Nanobody design against the YDG domain of SUVH1

The target was the YDG domain of SUVH1, an Arabidopsis thaliana protein of the histone H3 lysine-9 methyltransferase family. Its site comprised a helix bearing both charges, a neighboring strand and adjoining loops.

Target sequence: GIVPGVEIGDVFFFRFEMCLVGLHSPSMAGIDYLVVKGETEEEPIATSIVSSGYYDNDEGNPDVLIYTGQGGNADKDKQSSDQKLERGNLALEKSLRRDSAVRVIRGLKEASHNAKIYIYDGLYEIKESWVEKGKSGHNTFKYKLVR

Starting nanobody (VHH) sequence: QVQLQESGGGLVQAGGSLRLSCAASGRTLRYNDMGWYRQAPGKEREFVATIDFLRDTEYADSVKGRFTISRDNAKNTVYLQMNSLKPEDTAVYYCAATLRRRRGISRSSEDYYDYWGQGTQVTVSS

Predicted complex (target, then binder):
């Protein structure tokens, strides 16, 4: 949901700053989620994601993000096993079902030399999900988010 | 590419039971939503049941309480258990699947599904 005092376009230099204001809690994981009560069992619901920009395809449309799930021992450009529908990946699937909005933060490299910066890009809805084989031939989860 | 093959149809007397199977090949159905539809002669194809990848189910009112949809991901198969069959259940039954989950299109809508089987005939005699 909306985080009071945080506006679209706000810039952060460190992950911990986003945790402090309640935008994105994990120090390393790209998907943040809460566990809520479902009909028969507790289920994870995604609250925010951090897109790296290099692996996520926006299709040239700033209001669309094709986000890739996590897992499979991916080492930047290399995946050694299939991604699994658990934790953050499952949370994104559950958010699709519930029509639950997700905060999107975009990580960008500073042209001026140095560290990655993070820009809050607002609330998105997950419109589609599917599985593709990645470059290594292993399954990856894909999510189409639309502002 | 997904190929779907229905089986288990046939002739049965009213009050009887049948179990339809839909086996998939080409890709696993583990992450897919699945459905059953039927078409009687001279009528439009109608929704029967759907089961999503998390096993959440929906049924048409006309079959609720009599039909049960289920899935066995290890066998890459979806089933339709049909009990208390009536002559009105006579139709060709089609299995359907989608590889994409999409918001804004109901799982009970034909437009939700991308792949369809050949169909299996179910005939219920009075």
């Amino acid at each position: 949901g909306i985080v009071p005092g945080v506006e679209i376009g706000d810039v952060f230099f460190f992950r911990f700053e986003m945790c402090l204001v309640g935008l994105h809690s994990p120090s390393m994981a790209g998907i943040d989620y809460l566990v809520v009560k479902g009909e028969t069992e507790e289920e994870p619901i995604a609250t925010s994601i951090v897109s790296s920009g290099y692996y996520d395809n926006d299709e040239g449309n700033p209001d669309v993000l094709i986000y890739t799930g996590q897992g499979g021992n991916a080492d930047k450009d290399k995946q050694s096993s299939d991604q699994k529908l658990e934790r953050g990946n499952l949370a994104l699937e559950k958010s699709l079902r519930r029509d639950s909005a997700v905060r999107v933060i975009r990580g960008l490299k500073e042209a001026s030399h140095n560290a990655k910066i993070y820009i809050y890009d607002g609330l998105y809805e997950i419109k589609e999900s599917w599985v593709e084989k990645g470059k290594s031939g292993h399954n990856t989860f894909k999510y189409k988010l639309v502002r | 590419q997904v190929q779907l093959q229905e089986s288990g149809g046939g002739l049965v007397q009213a009050g009887g039971s049948l179990r339809l199977s839909c086996a998939a090949s080409g890709r696993t159905l583990r992450y897919n939503d699945m459905g059953w539809y039927r078409q009687a002669p001279g009528k439009e194809r109608e929704f029967v049941a759907t089961i999503d990848f998390l096993r959440d189910t929906e049924y048409a009112d006309s079959v609720k309480g009599r039909f049960t949809i289920s899935r066995d991901n290890a066998k890459n198969t979806v089933y339709l258990q049909m009990n208390s069959l009536k002559p009105e259940d006579t139709a060709v039954y089609y299995c359907a699947a989608t590889l994409r989950r999409r918001r804004g299109i109901s799982r009970s809508s034909e437009d939700y599904y991308d792949y369809w089987g050949q169909g299996t005939q179910v005939t219920v005699s009075s």

Residues are numbered sequentially along each chain, not by an antibody scheme. All structures and binding outcomes here are predictions, with no experimental measurements behind them.

Variant 1. R30S, F53L and R55G were made in the starting binder, whose CDR2 residue Phe53 lay against target Leu85 and Glu93, while its Arg30 and Arg55 had no stable contacts. The predicted result was improved binding, and this became the running best. Binder Leu53 kept both contacts, Leu54 reached target Leu85, and binder Arg107 approached the like-charged target Arg97. CDR2 may have settled more snugly, but no single substitution could be credited.

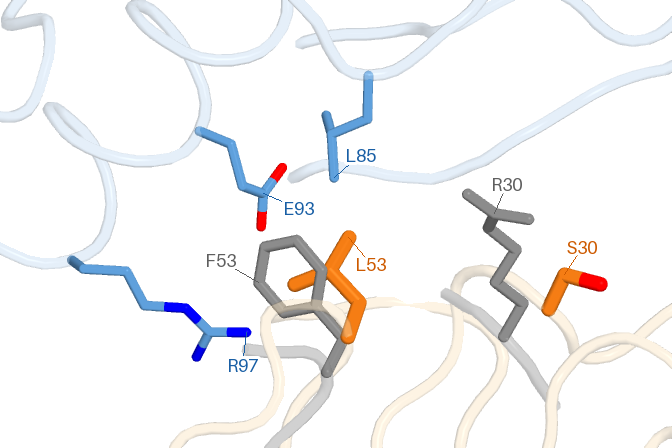
F53L and R30S with target Leu85, Glu93 and Arg97, showing old side chains in gray, new ones in orange and target residues in blue. Here and below, any dashes link polar atoms that lie close in one sampled model; the description keeps to bonds found in a majority of the models.

Variant 2. L53K, R100N and R101L changed the binder's new leucine and two CDR3 arginines. Its Arg100 had formed a salt bridge with target Glu128 and rested on Trp130; its Arg101 had paired with target Glu93 and hydrogen-bonded to Ser129. As modeled, the combination appeared to impair binding severely. The binder could not be placed reliably, so lost charge pairing was only a plausible explanation.

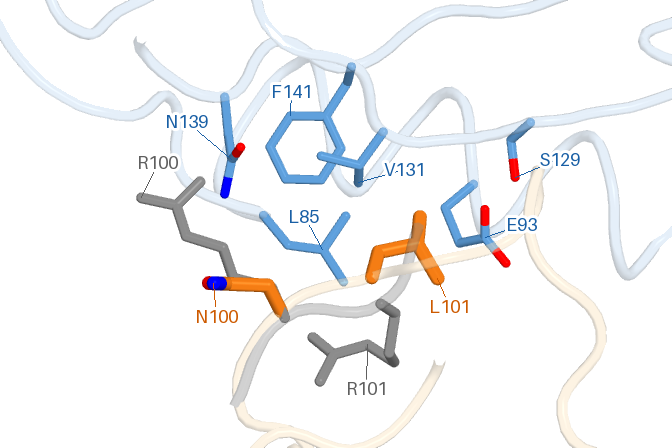
R101L and R100N, with the old binder laid onto the new pose, near target Leu85, Glu93 and Ser129.

Variant 3. L53F, L99R and R101I restored the binder's phenylalanine, replaced its Leu99, which grazed target Ser129 and Trp130, and removed the partner of target Glu93. This binder was predicted to engage less tightly than the running best. Its Ile101 kept only the backbone hydrogen bond to target Ser129, and its Leu54 left target Leu85 and Leu90. Isoleucine's inability to pair with a carboxylate probably contributed.

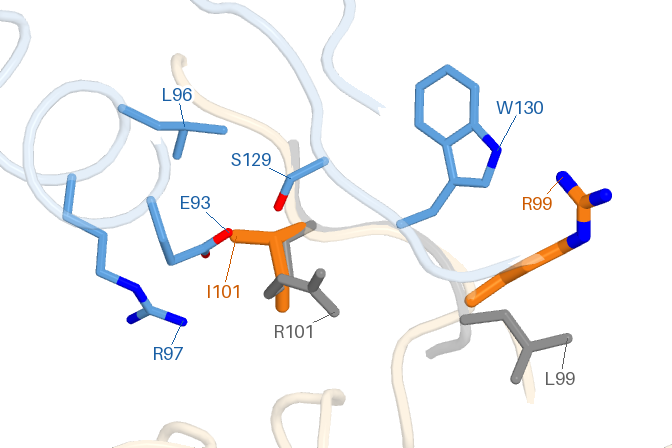
R101I and L99R beside target Glu93, Ser129 and Trp130.

Variant 4. R101H alone replaced the arginine linking target Glu93 and Ser129. On this prediction, it would make binding weaker. Binder His101 still hydrogen-bonded to target Ser129 but lost Glu93, and new CDR1 contacts with target Val131, Glu132 and Asn139 did not compensate. Histidine is shorter and mostly neutral, suggesting that the position needed arginine's reach and charge.

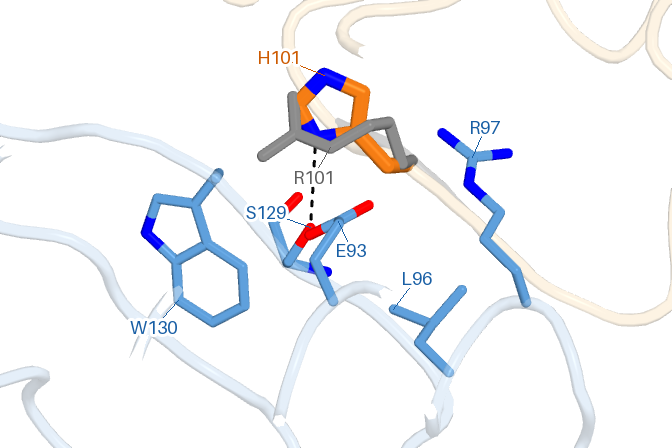
R101H beside target Glu93, Arg97 and Ser129.

Variant 5. R100Y and R101H put rings in place of the arginines paired with target Glu128 and Glu93. The computed outcome for engagement was a large loss. No dependable arrangement emerged from which to read contacts. Since R101H alone had cost less, the further damage pointed to R100Y, perhaps through removal of a second salt bridge.

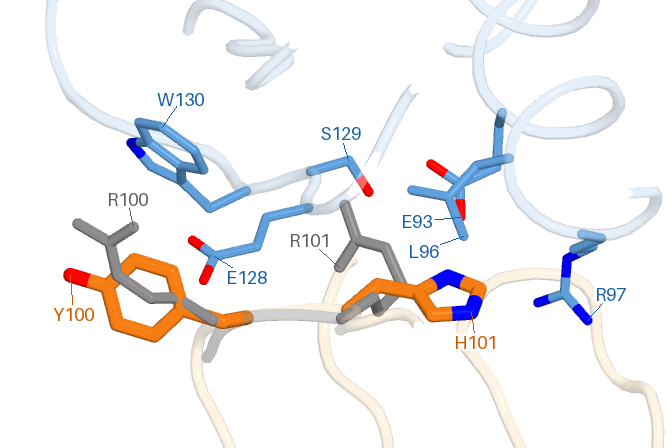
R101H and R100Y with target Glu93, Glu128, Ser129 and Trp130.

Variant 6. D111S removed a CDR3 carboxylate that had no lasting contact with the target. The prediction was a probable wash, and the running best stood. Binder Ser111 was likewise unengaged, which may explain the indifference. Binder Arg103 traded a hydrogen bond to the target's Arg97 backbone for interactions with Glu125 and Ile126, without evident benefit.

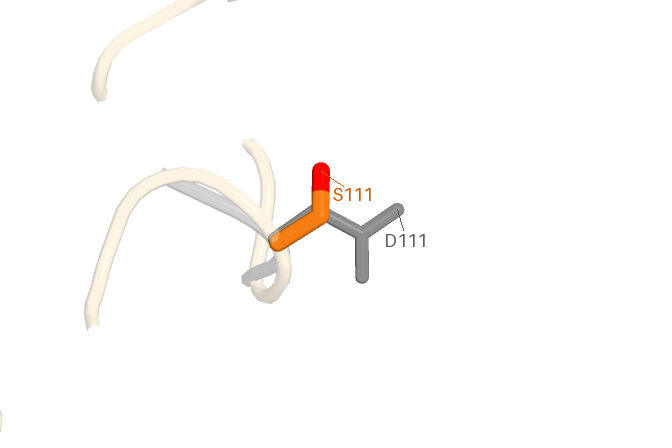
D111S, with no target residue near enough to be drawn.

Variant 7. T28D and D111S changed two binder residues that lacked persistent target contacts. The resulting binder was predicted to engage slightly more tightly than the running best, and replaced it. Its Asp28 brushed target Asn139 and its Arg27 bonded to the backbone of target Val131, although its Arg101 lost a side-chain hydrogen bond with target Ser129. Because D111S alone had been neutral, T28D was the likelier contributor, possibly by repositioning CDR1.

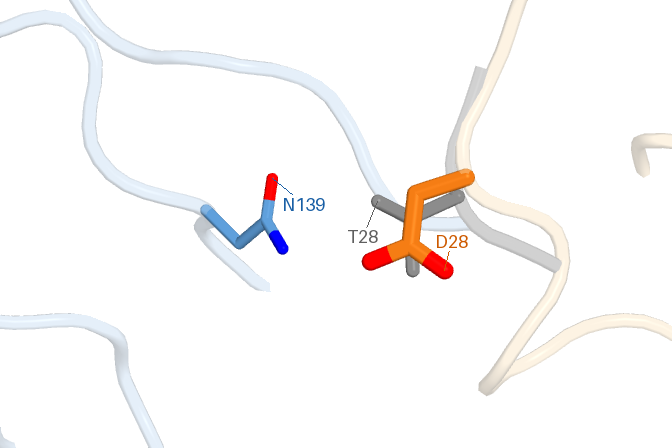
T28D beside target Asn139.

Variant 8. T98A trimmed a residue at the base of CDR3 that made no consistent target contact. On this prediction, binding would be slightly stronger, and the substitution was carried forward. Binder Ala98 also stayed off the target, so the contacts did not explain the gain.

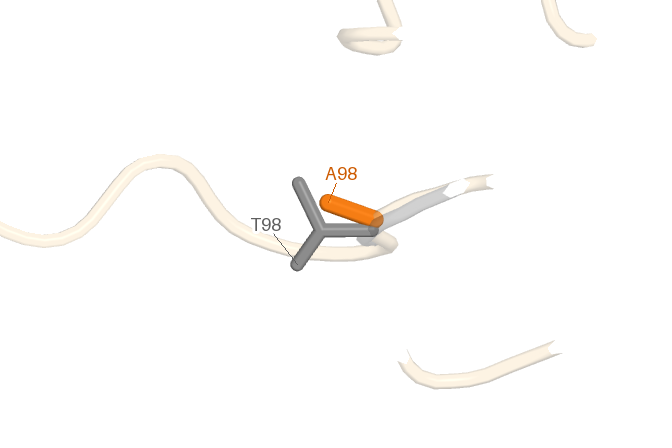
T98A, with no target residue within drawing distance.

Variant 9. R103G removed a side chain that paired with target Asp99, lay against Leu96 and hydrogen-bonded to the backbones of Leu96 and Arg97. The computed outcome was essentially no change, and the substitution was not kept. Binder Gly103 retained the backbone hydrogen bond to target Lys127. That main-chain pairing may have mattered more than the arginine's extensive contacts.

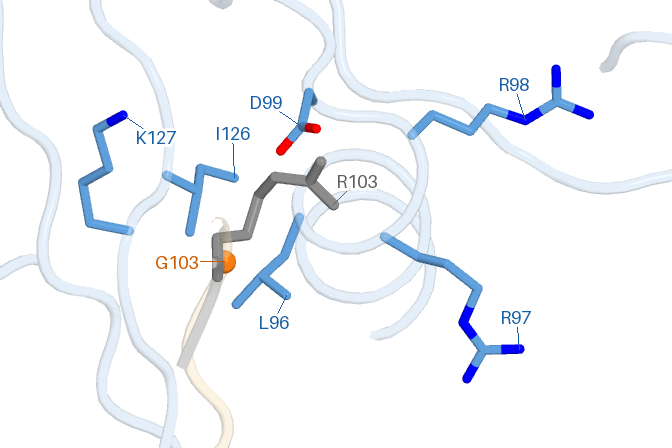
R103G with target Leu96, Arg97, Asp99 and Lys127.

Variant 10. S30R, L53F and S111D restored three starting residues; of those replaced, only binder Leu53 had steadily touched the target, at Leu85 and Glu93. As modeled, they appeared to leave binding about the same, and were not adopted. Binder Phe53 made the same contacts, though its neighbor Leu54 lost target Leu85 and Leu90. This hinted that R55G, still present, mattered in variant 1, but it was never tested alone.

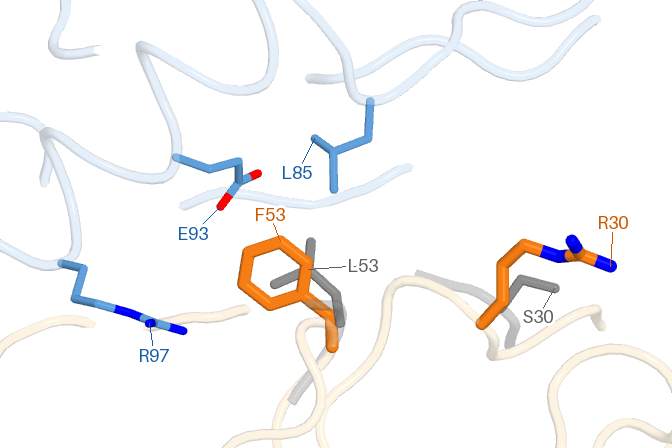
L53F and S30R with target Leu85, Glu93 and Arg97.

Variant 11. R101Y and R102V replaced the arginines that respectively paired with target Glu93 and leaned on Glu128. This binder was expected to engage less tightly than the running best. Its Val102 still met target Glu128, while its Tyr101 kept the backbone bond but lay against target Leu96 and Arg97. Aromatic packing apparently could not replace the salt bridge.

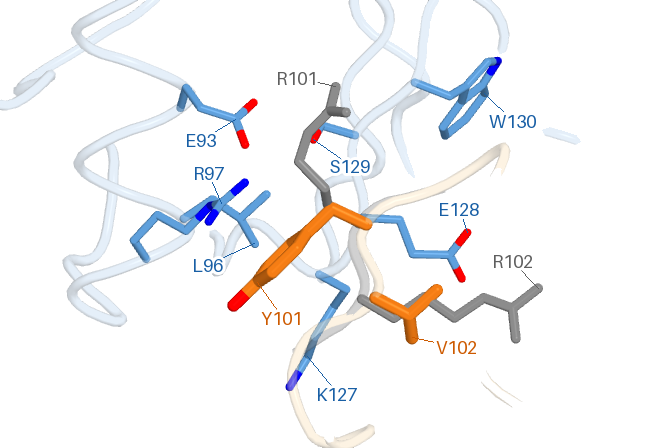
R101Y and R102V with target Glu93, Leu96, Arg97 and Glu128.

Variant 12. L53R, L99D and R101N altered both binder residues lying against target Glu93, plus the leucine skimming target Ser129 and Trp130. On this prediction, they would weaken binding. Binder Arg53 took over the salt bridge to target Glu93, and binder Asn101 hydrogen-bonded to the same glutamate, but position 53 lost target Leu85. Supplying the charge from CDR2 seemed insufficient, though the added aspartate may also have hurt.

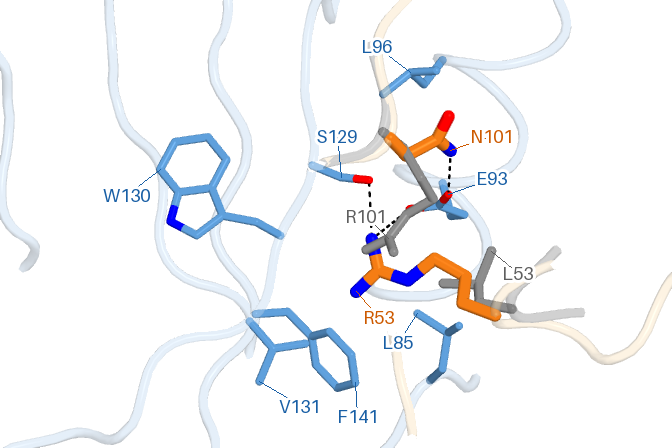
R101N and L53R with target Leu85, Glu93, Ser129 and Phe141.

Variant 13. Y31W, R101L and R102W replaced the CDR1 tyrosine nestled against target Leu85, Val131 and Phe141, and the arginines contacting target Glu93 and Glu128. The predicted outcome for engagement was a large loss. No trustworthy binding geometry was found. Two bulky tryptophans may have crowded an interface already deprived of a salt bridge, but their effects could not be separated.

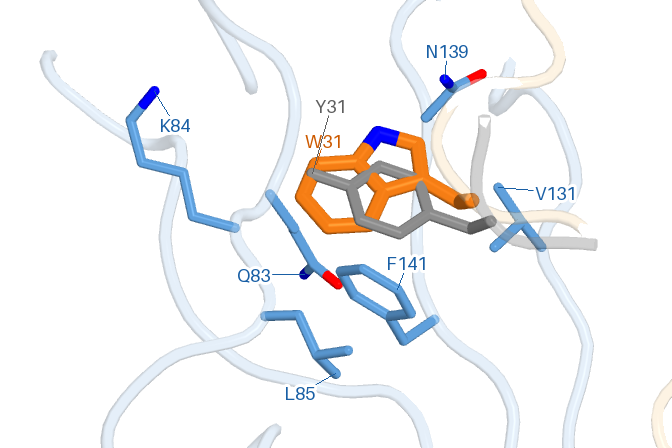
Y31W with target Leu85, Val131 and Phe141.

Variant 14. D56Q and R101N neutralized residues that formed salt bridges with target Arg97 and Glu93, respectively. The prediction was a probable impairment. Binder Gln56 only grazed target Lys94, and binder Asn101 bonded to target Ser129 without reaching Glu93. Binder Asp52 also lost its pairing with target Arg97, so weakened charge complementarity along the helix was a likely cause.

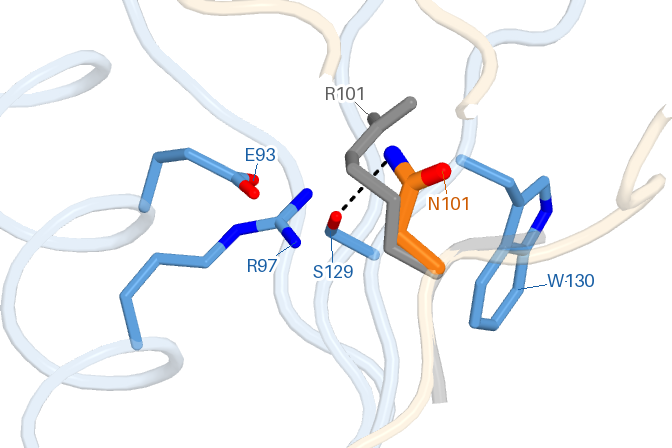
R101N beside target Glu93, Arg97 and Ser129.

Variant 15. Y31L, R101H and R103G replaced the tyrosine on the target's hydrophobic patch and the arginines paired with target Glu93 and Asp99. As modeled, the combination appeared to impair binding slightly. Binder Leu31 kept target Val131 and Phe141 but lost Leu85, while binder His101 exchanged target Glu93 for a hydrogen bond to Arg97. New links from binder Asp56 to target Lys94 and binder Gly104 to target Asp99 may have softened the loss.

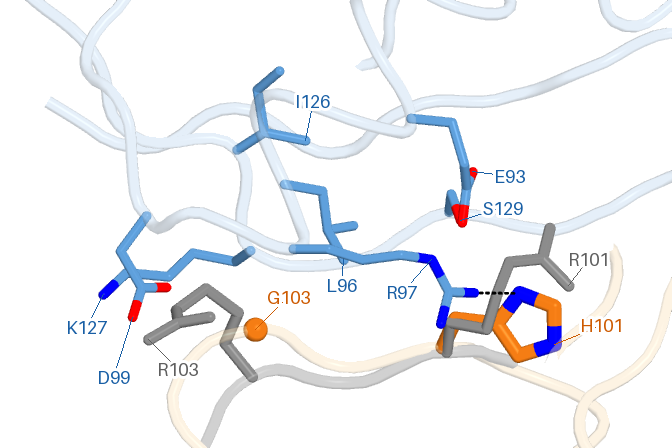
R101H and R103G with target Glu93, Arg97, Asp99 and Lys127.

The overall best was variant 8, carrying T28D, R30S, F53L, R55G, T98A and D111S. It was predicted to bind far better than the starting design, with moderate confidence in its modeled interface.

Final sequence: QVQLQESGGGLVQAGGSLRLSCAASGRDLSYNDMGWYRQAPGKEREFVATIDLLGDTEYADSVKGRFTISRDNAKNTVYLQMNSLKPEDTAVYYCAAALRRRRGISRSSESYYDYWGQGTQVTVSS

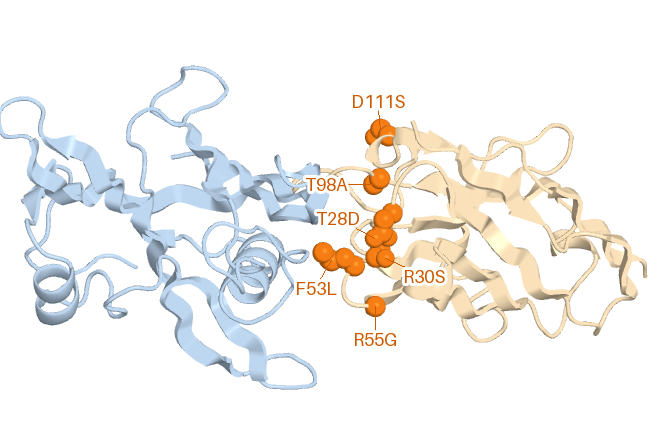
The final complex, with the target in pale blue, the binder in pale orange and side chains that differ from the start as orange spheres.

The predictions favored a CDR3 whose backbone paired with target Lys127 and Ser129, with a long, positive side chain at binder position 101 reaching target Glu93. Every variant that replaced this arginine fared worse, although only histidine was tested alone. Binder Arg100, against target Glu128 and Trp130, also appeared worth keeping, whereas the side chain of binder Arg103 was dispensable.

Around that core, the favored binder placed Tyr31 on target Leu85, Val131 and Phe141, hydrophobic residues at its positions 53 and 54 near target Leu85 and the helix, and its acidic Asp52 and Asp56 against target Arg97. These preferences rested on contacts and combined substitutions. Away from the main contacts, binder Ala98 and probably Asp28 helped slightly, and Gly55 may have contributed. The predictions argued against trading the Glu93 salt bridge for hydrophobic packing or neutral hydrogen bonds, and strongly against removing binder Arg100 and Arg101 together.